Target, a sigma factor from Eubacterium callanderi (possibly a single domain of it): MKDERYKLVEKWVQKAQEGDQKAKEMLLLSFKPLMLSMVQKYVYNPSDYEDAGQDACCAFLESVRDFDPEASVYFHVFIRLRL

Starting binder, a 94-residue minibinder: PAYIVVTINVTGNVEDFVDADAYIDDEEVLVLLYKQSDKKLVAVVVAEVEEPDAEYEVEIVFYNEDGDEILTIDVTIDMKGEDSVSKTVDVTVN

Structure prediction before any mutation:
């Protein structure tokens, strides 16, 4: 069932919160298409894409840091609200 | 445990691609599906595996709104003793 498999992502989020850099890298790779979509949707000037991409990456990693695994929502829902 | 991320970039006529399932050695795993544009879809397969010195067969099946299989992609992942592997596959559809 797909909902149960999202717990793997939350496991990676927890590992990243504990300082596991590989888990952070895997999360970034997994959600890169979401970050690119947000940049393309909200950035009018292509010369701003690199800076916006860096901002999205920082916001994503802050969301990983801030996620409460006991929250009422899954991480993949939480991240769409924060970005 | 070891980590696998497989990114499938599908370019072309992707309007009918509405869902996907992914399997590693026939066991269902998480696939994240992202519609980037009218002509680009990205599927990201995400898994942990137990043996860092093994090869894994990853299968991704895409479906239309009626549940028909419209594309199947098979990828071999060789961990080569690493604790993580990331691979990108590019596919063009008509």
């Amino acid at each position: 069932m797909k909902d149960e498999r999202y717990k793997l992502v939350e496991k990676w989020v927890q590992k990243a919160q504990e300082g596991d850099q590989k888990a952070k890298e895997m999360l970034l790779l997994s959600f890169k298409p979401l970050m690119l979509s947000m940049v393309q949707k909200y950035v009018y000037n292509p010369s701003d894409y690199e800076d916006a991409g860096q901002d999205a990456c920082c916001a994503f990693l802050e969301s990983v840091r801030d996620f409460d695994p006991e929250a009422s929502v899954y991480f993949h829902v939480f991240i769409r609200l924060r970005l | 445990p070891a980590y696998i991320v497989v990114t499938i970039n599908v370019t072309g006529n992707v309007e009918d691609f509405v869902d996907a399932d992914a399997y590693i050695d026939d066991e269902e795993v998480l696939v994240l599906l992202y519609k980037q544009s009218d002509k680009k879809l990205v599927a990201v397969v995400v898994a942990e595996v137990e043996e860092p010195d093994a090869e894994y067969e990853v299968e991704i099946v895409f479906y239309n709104e009626d549940g028909d299989e419209i594309l199947t992609i098979d990828v071999t992942i060789d961990m080569k003793g690493e604790d993580s592997v990331s691979k990108t596959v590019d596919v063009t559809v008509n």

The site lay on the target's helices, where the nonpolar side chains of L8, W12, M26, F31, P33 and L34 were accompanied by basic residues such as R5, K11, K15 and K22. The binder met it mainly with strands 1, 3, 4 and 7 and the loop preceding strand 3. All structures and binding effects here are model predictions, and experiments might show something different. Each mutant was made from and compared with the parent sequence, meaning the best design up to that point.

Y3K/S86Y ranked far lower than the starting design. Binder Y3, on strand 1, had rested against target W12, K22 and M26 and hydrogen-bonded to K15, while binder S86 only grazed target L29. The mutant could not be placed reliably on the target. A lysine would remove the aromatic surface and put a positive charge near the target's lysines, although the added bulk at position 86 may also have mattered.

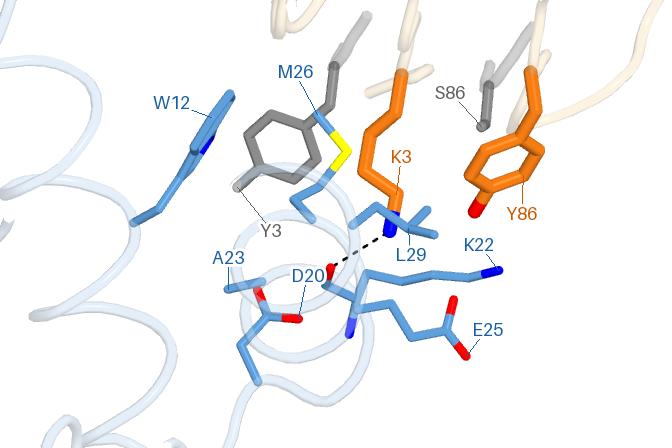
Y3K/S86Y near target W12, K22, M26 and L29, with old side chains in gray, new ones in orange and target residues in blue. Only one of the repeated predictions is pictured each time, with dashes for its possible hydrogen bonds; the text goes by what most predictions agree on, which may be fewer bonds.

The predicted effect of Y34F/A47G was negative. Binder Y34, on strand 3, had covered target P33 and L34 and hydrogen-bonded to the backbone of S30; binder A47 had only brushed target L8 and W12. The pair removed a hydroxyl and put a flexible glycine in strand 4, but with no dependable model of the complex, the cause remained open.

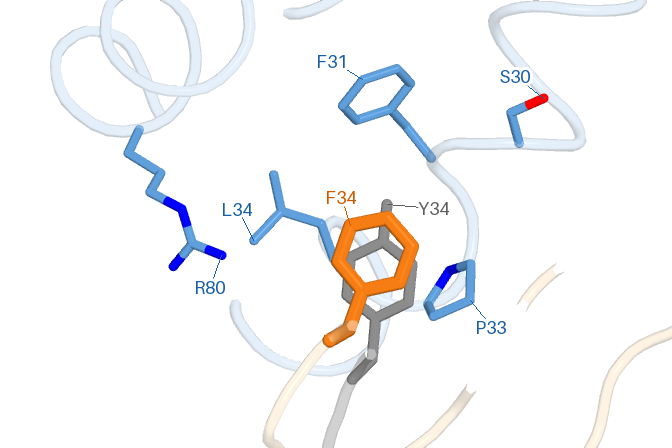
Y34F beside target S30, F31, P33, L34 and R80.

A20N/E48Q ranked about level with the parent sequence and was not kept. Binder E48, on strand 4, had formed salt bridges with target K11 and K15. Glutamine gave these up but retained the contact with target L8 and the hydrogen bond to W12. Binder position 20 lost only a marginal contact with target K2. The charge at position 48 thus appeared dispensable in this background.

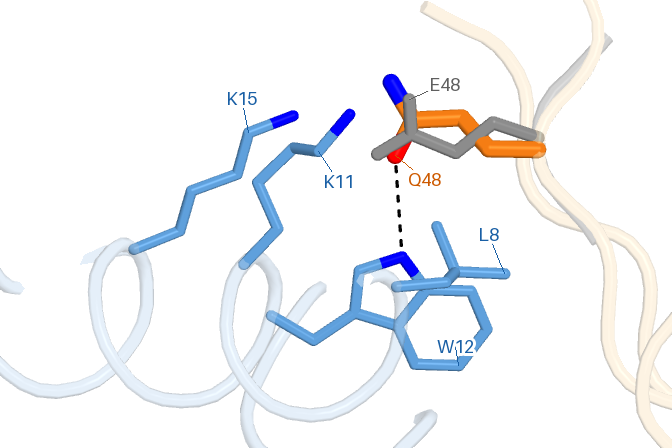
E48Q among target L8, K11, W12 and K15.

V5M/Q36R was computed to be strongly unfavorable. Binder V5 had touched target M26, and binder Q36 had hydrogen-bonded to target S37 and the backbone of P33. No well-defined binding mode remained. Either longer side chain may have been hard to accommodate, and arginine also added positive charge facing an already basic target.

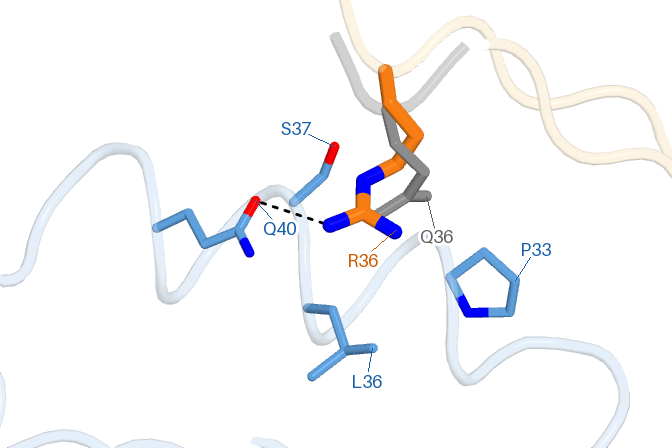
Q36R near target P33, L36, S37 and Q40.

By the score, V5L/V42T/E48Y was far inferior. These mutations altered the binder's contacts with target M26, with P33 and with the L8 to K15 stretch, respectively, and left its placement uncertain. Crowding by leucine or tyrosine was plausible, but could not be separated from the change at position 42.

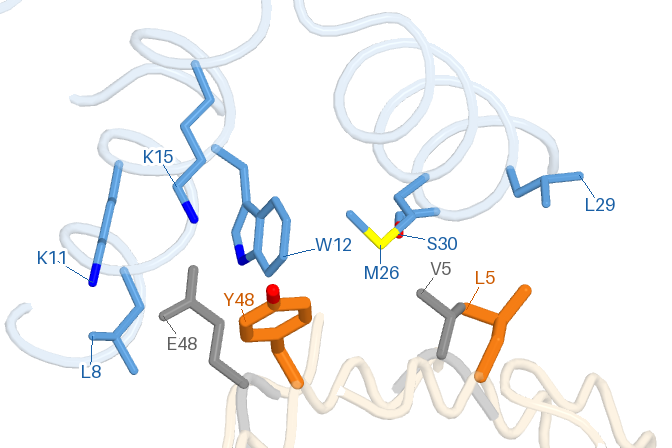
E48Y and V5L with target L8, K11, W12, K15 and M26.

Y34F/V42S ranked higher and became the parent sequence. Without its hydroxyl, binder F34 lost the hydrogen bond to target S30, but it now reached target F31 and R80 as well as P33 and L34. Binder S42 stayed against target P33, and the backbone of binder L33 gained a hydrogen bond to target R80. Binder Y3, V5 and D19 lost interactions with target K22, M26 and K2, respectively. The ring seemed to settle more fully into the nonpolar patch, although Y34F had ranked lower when paired with A47G, so the accompanying mutation mattered.

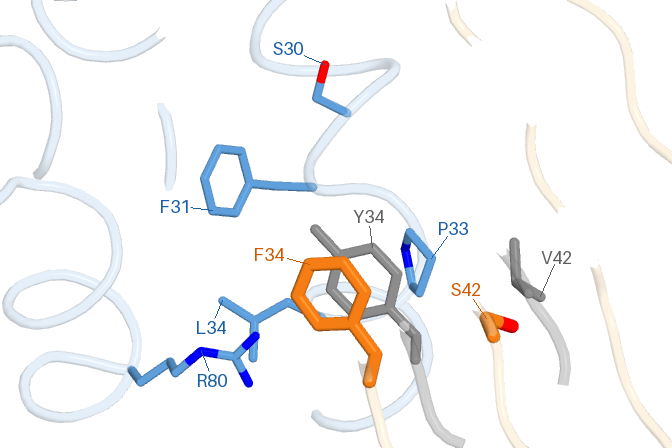
Y34F/V42S against target S30, F31, P33, L34 and R80.

For L30Q/Q36Y/A47G the predicted effect was positive, and all three mutations were carried forward. In the binder's loop, Q30 kept leucine's contacts with target R5 and Y6, added V9, and hydrogen-bonded to the backbone of Y6, L8 and V9, which a leucine side chain cannot do. Binder Y36 retained the bond to the target's P33 backbone and lay against L34 and S37, while binder G47 remained peripheral. Elsewhere, binder L32, K40 and V46 picked up target H76, Q40 and L8, respectively, but binder L33 and F34 let go of target R80. The new polar contacts may have outweighed the losses, though no single mutation could be credited.

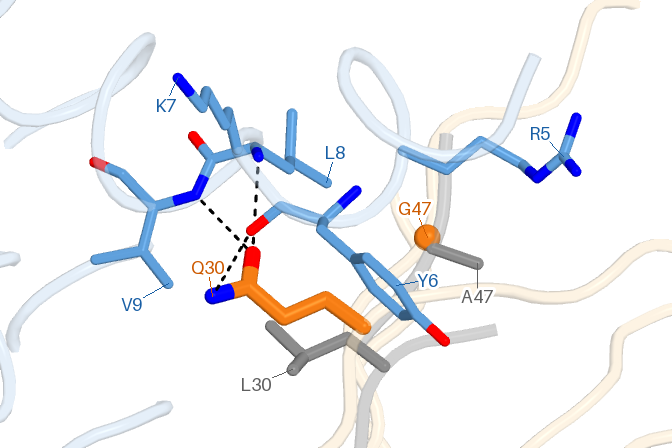
L30Q and A47G along the target segment from R5 to V9.

E27D/E28Q made little difference to the ranking, so the parent sequence stayed. Binder position 27 had no lasting contact with the target in either form. Binder Q28 leaned more closely on target R5 than the glutamate had, while binder Q30 lost its bond to the target's L8 backbone. These small shifts may have offset each other.

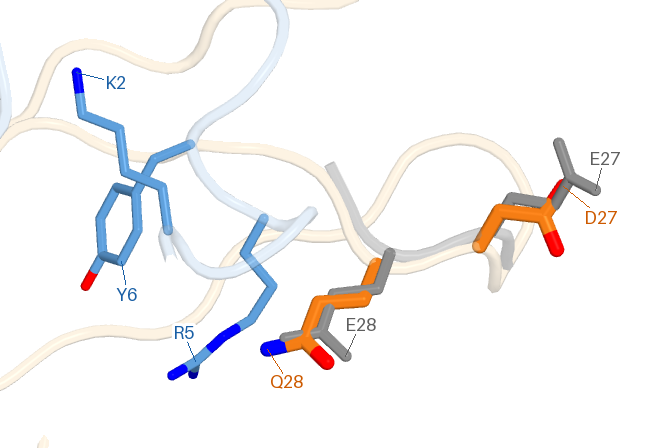
E27D/E28Q near target K2, R5 and Y6.

Q30R/Y36F ranked far lower. Binder R30 gained a salt bridge with target E10 and still held Y6, but lost glutamine's packing against R5 and V9 and its bonds to the backbone of L8 and V9. Binder F36 covered target P33, L34 and S37 without tyrosine's hydrogen bond. The new charge pair apparently did not make up for what the two mutations removed.

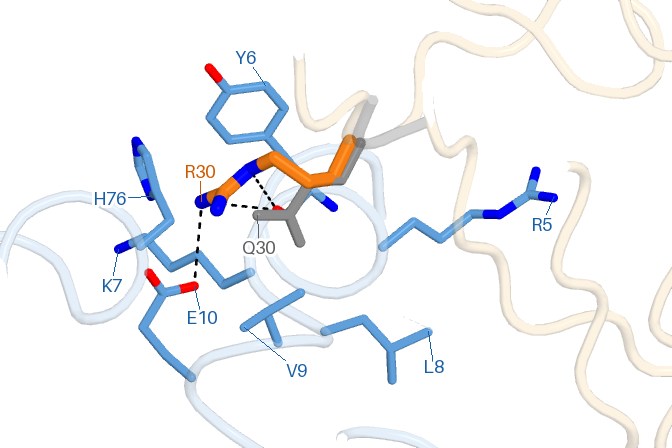
Q30R with target R5, Y6, V9, E10 and H76.

P1S/I24L/E82K was far superior by the score and became the parent sequence. None of these binder positions made a persistent contact with the target, before or after. Elsewhere, binder Y3 reached target L8, binder Q30 exchanged its interactions with target L8 and V9 for a hydrogen bond to H76, and the binder's L33 backbone regained target R80. Direct contacts did not explain so large a gain; a subtle change in the binder's fold or seating was possible.

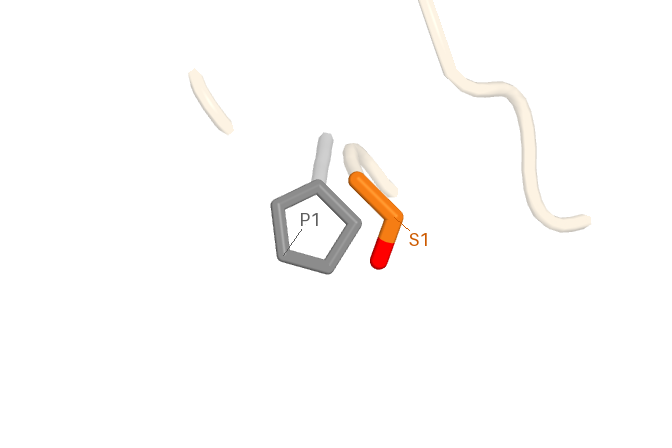
P1S on the binder, with no target residue close enough to be drawn.

Y3V/E48W had a strongly negative predicted effect. Binder Y3 had spanned target L8, W12 and M26, and binder E48 had touched target L8 and paired with K11. The mutant had no trustworthy docked arrangement. Valine was probably too short to replace the ring, and tryptophan may have been too bulky for position 48.

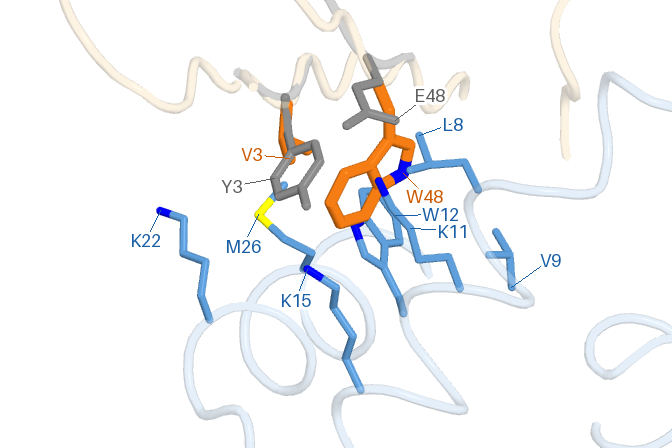
Y3V/E48W laid onto the parent's pose, near target L8, K11, W12 and M26.

Y3F/L32Y/G47A ranked far below the parent sequence. Binder F3 kept target W12 and M26 but traded L8 for K22. Binder Y32 kept target H76 while moving from F31 to Y6 and V9, and binder A47 scarcely met the target. Binder Q30 and L33 lost their hydrogen bonds to target H76 and R80, despite gains for binder T7 and Y36 around target P33. The larger residue at 32 may have disturbed its neighbors, but the missing hydroxyl at 3 could also have contributed.

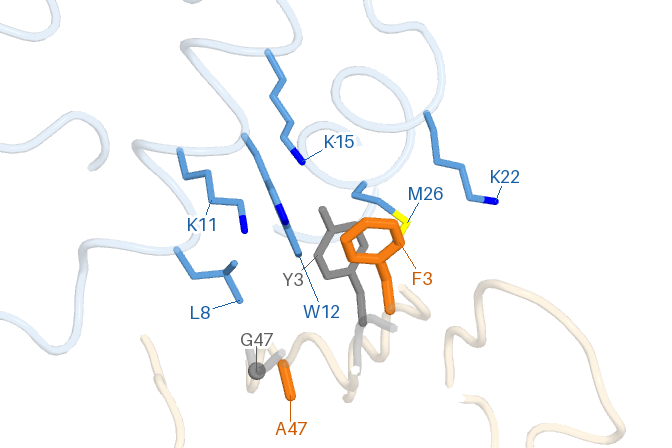
Y3F and G47A near target L8, W12, K22 and M26.

L32E/Y36V was computed to be favorable and was carried forward. Binder L32 had lain against target F31 and H76; glutamate kept H76 and formed a salt bridge with R80. Binder V36 contacted target P33 and L36, whereas the tyrosine had rested on S37. An acid beside arginine and a compact, strand-favoring side chain on a nonpolar surface both made chemical sense, though their contributions were not separated.

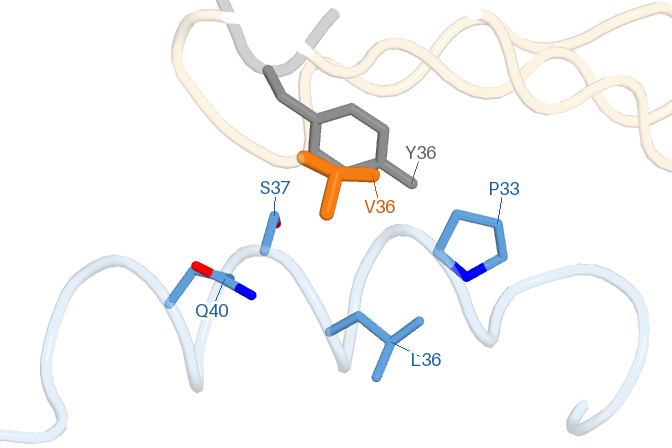
Y36V beside target P33, L36, S37 and Q40.

E32P/K35Y/G47R was far inferior by the score. Proline removed the carboxylate that had paired with target R80, while binder K35 and G47 had only skimmed target S37 and L8. The complex was no longer modelled with confidence. Proline lacks a backbone NH and may have distorted strand 3, and arginine at 47 may have been poorly tolerated near the target's basic helix.

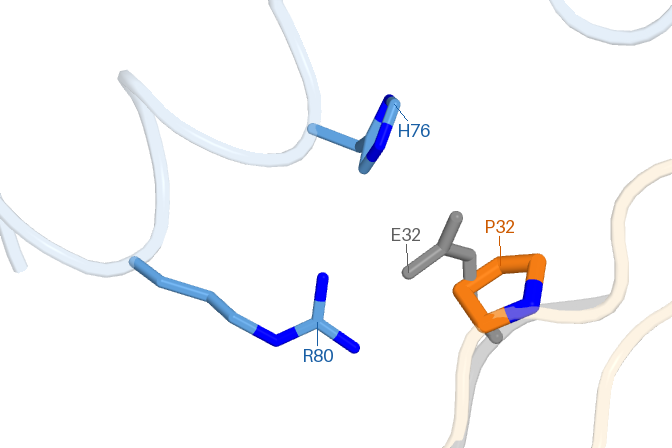
E32P laid onto the parent's pose, beside target H76 and R80.

The computed effect of K35L/G47N/D83Q was strongly unfavorable. Of the three binder residues, only D83 had made a substantial contact, a salt bridge from its loop to target K22. Neutralizing it was a possible cause, but the mutant's position on the target was unresolved, and effects on strands 3 and 4 could not be excluded.

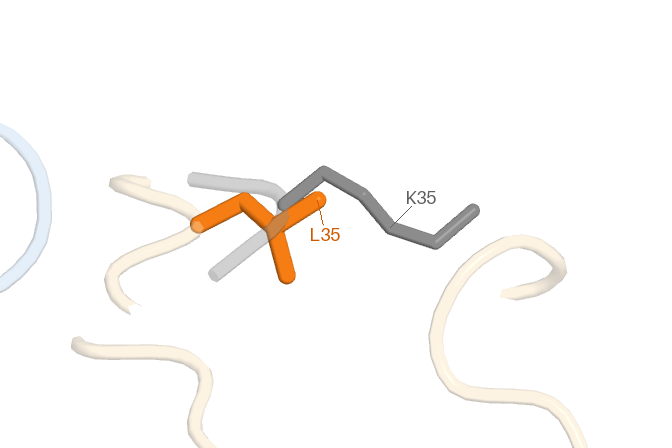
K35L laid onto the parent's pose, with no target residue near enough to be drawn.

E28D/G47N/S84D ranked far lower. The shorter binder D28 still touched target R5 but lost the salt bridge to it. Binder D84 replaced serine's hydrogen bond to target K22 with a salt bridge and stayed against M26, while binder N47 made only glancing contacts. These modest changes did not readily explain the size of the drop. Repulsion between binder D83 and D84, or aspartate's poor fit to a strand, may have played a part.

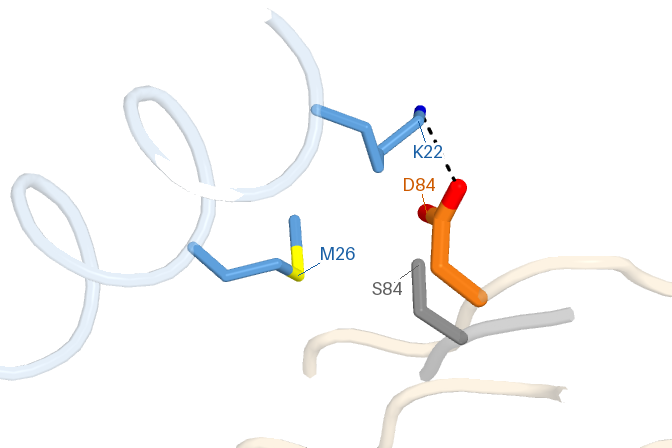
S84D next to target K22 and M26.

For V5K/Q30N/S84D, the predicted effect was large and negative. Binder V5 had sat at the edge of target W12, M26 and S30; binder Q30 had hydrogen-bonded to target H76, and binder S84 to target K22. No reliable complex emerged. Lysine would bring charge to a largely nonpolar patch, and asparagine might fall short of H76. S84D again appeared only alongside other mutations.

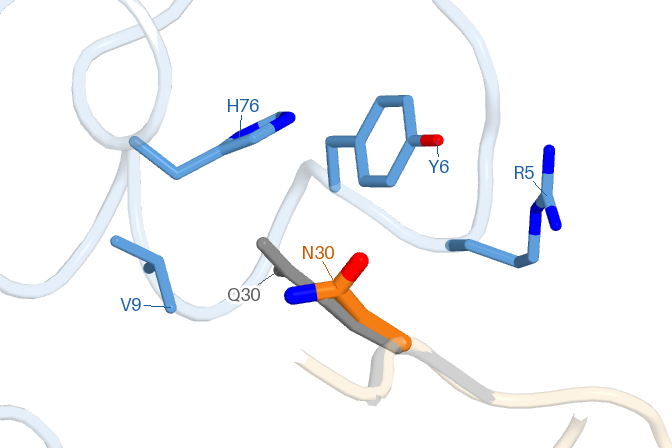
Q30N laid onto the parent's pose, among target R5, Y6, V9 and H76.

E28V/E48H proved far inferior by the score. The binder adopted a different orientation, in which its V28 had no stable target contact and its H48 lay against target K22. The salt bridges to target R5 and K11 were gone. Since glutamine had been tolerated at each position in earlier backgrounds, side-chain shape or the loss of both charges together may have been responsible.

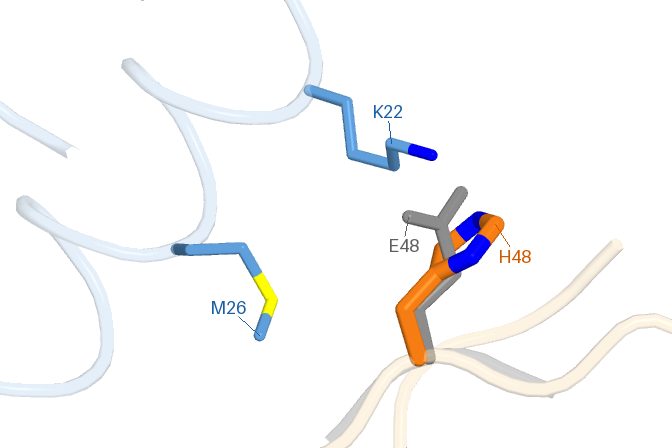
E48H near target K22 and M26, with the old binder laid onto the new pose.

Y3K/E48F was computed to be highly unfavorable. It removed both the ring that had covered target L8, W12 and M26 and the acid paired with target K11, and the binder found no convincing placement. As with the earlier Y3K mutant, lost packing and added positive charge were likely contributors.

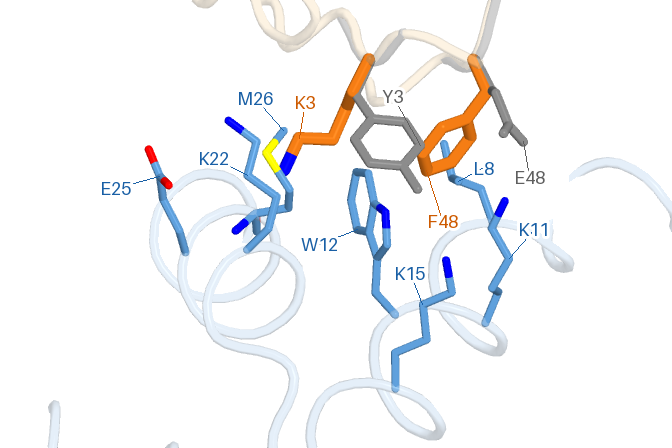
Y3K/E48F laid onto the parent's pose, near target L8, K11, W12, K15 and M26.

The best design overall was the parent sequence established by L32E/Y36V. It carried P1S/I24L/L30Q/L32E/Y34F/Q36V/V42S/A47G/E82K, ranked far higher than the start and had a confidently predicted interface.

Final binder: SAYIVVTINVTGNVEDFVDADAYLDDEEVQVELFKVSDKKLSAVVVGEVEEPDAEYEVEIVFYNEDGDEILTIDVTIDMKGKDSVSKTVDVTVN

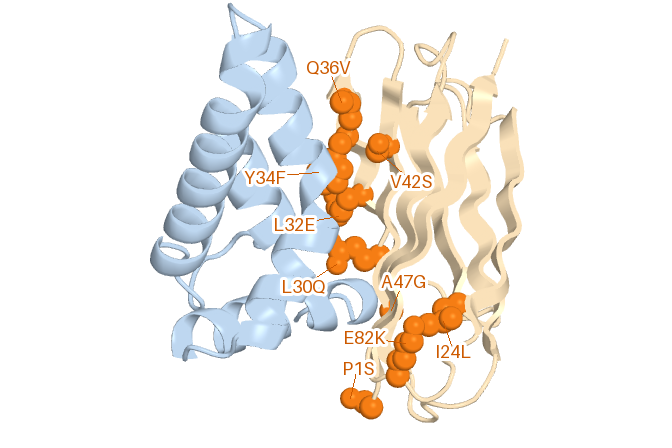
The final complex, with the target in pale blue, the binder in pale orange and side chains that differ from the start as orange spheres.

The predictions favored a binder whose strands covered two nonpolar patches. Binder Y3 and V46 served the patch formed by target L8, W12 and M26. Binder F34 lay over target F31, P33 and L34, supported by the compact binder residues V36, S42 and V44. Around this core, the favored side chains were acidic or polar: binder E28, E32, E48 and D83 paired with target R5, R80, K11 and K22, respectively, while binder Q30 and S84 hydrogen-bonded to target H76 and K22. The combination P1S/I24L/E82K was also strongly favored despite making no steady contact, so residues outside the interface deserved attention too.

The predictions disfavored mutants that replaced binder Y3, enlarged V5, put a ring at 48, changed Q30 to arginine or asparagine, or placed proline or tyrosine at 32. The same held for those with aspartate at 84, a hydrophobic residue at 35, or asparagine or arginine at 47. Every mutant combined several mutations, so these preferences were inferences, best supported where they recurred, at binder positions 3, 5 and 48.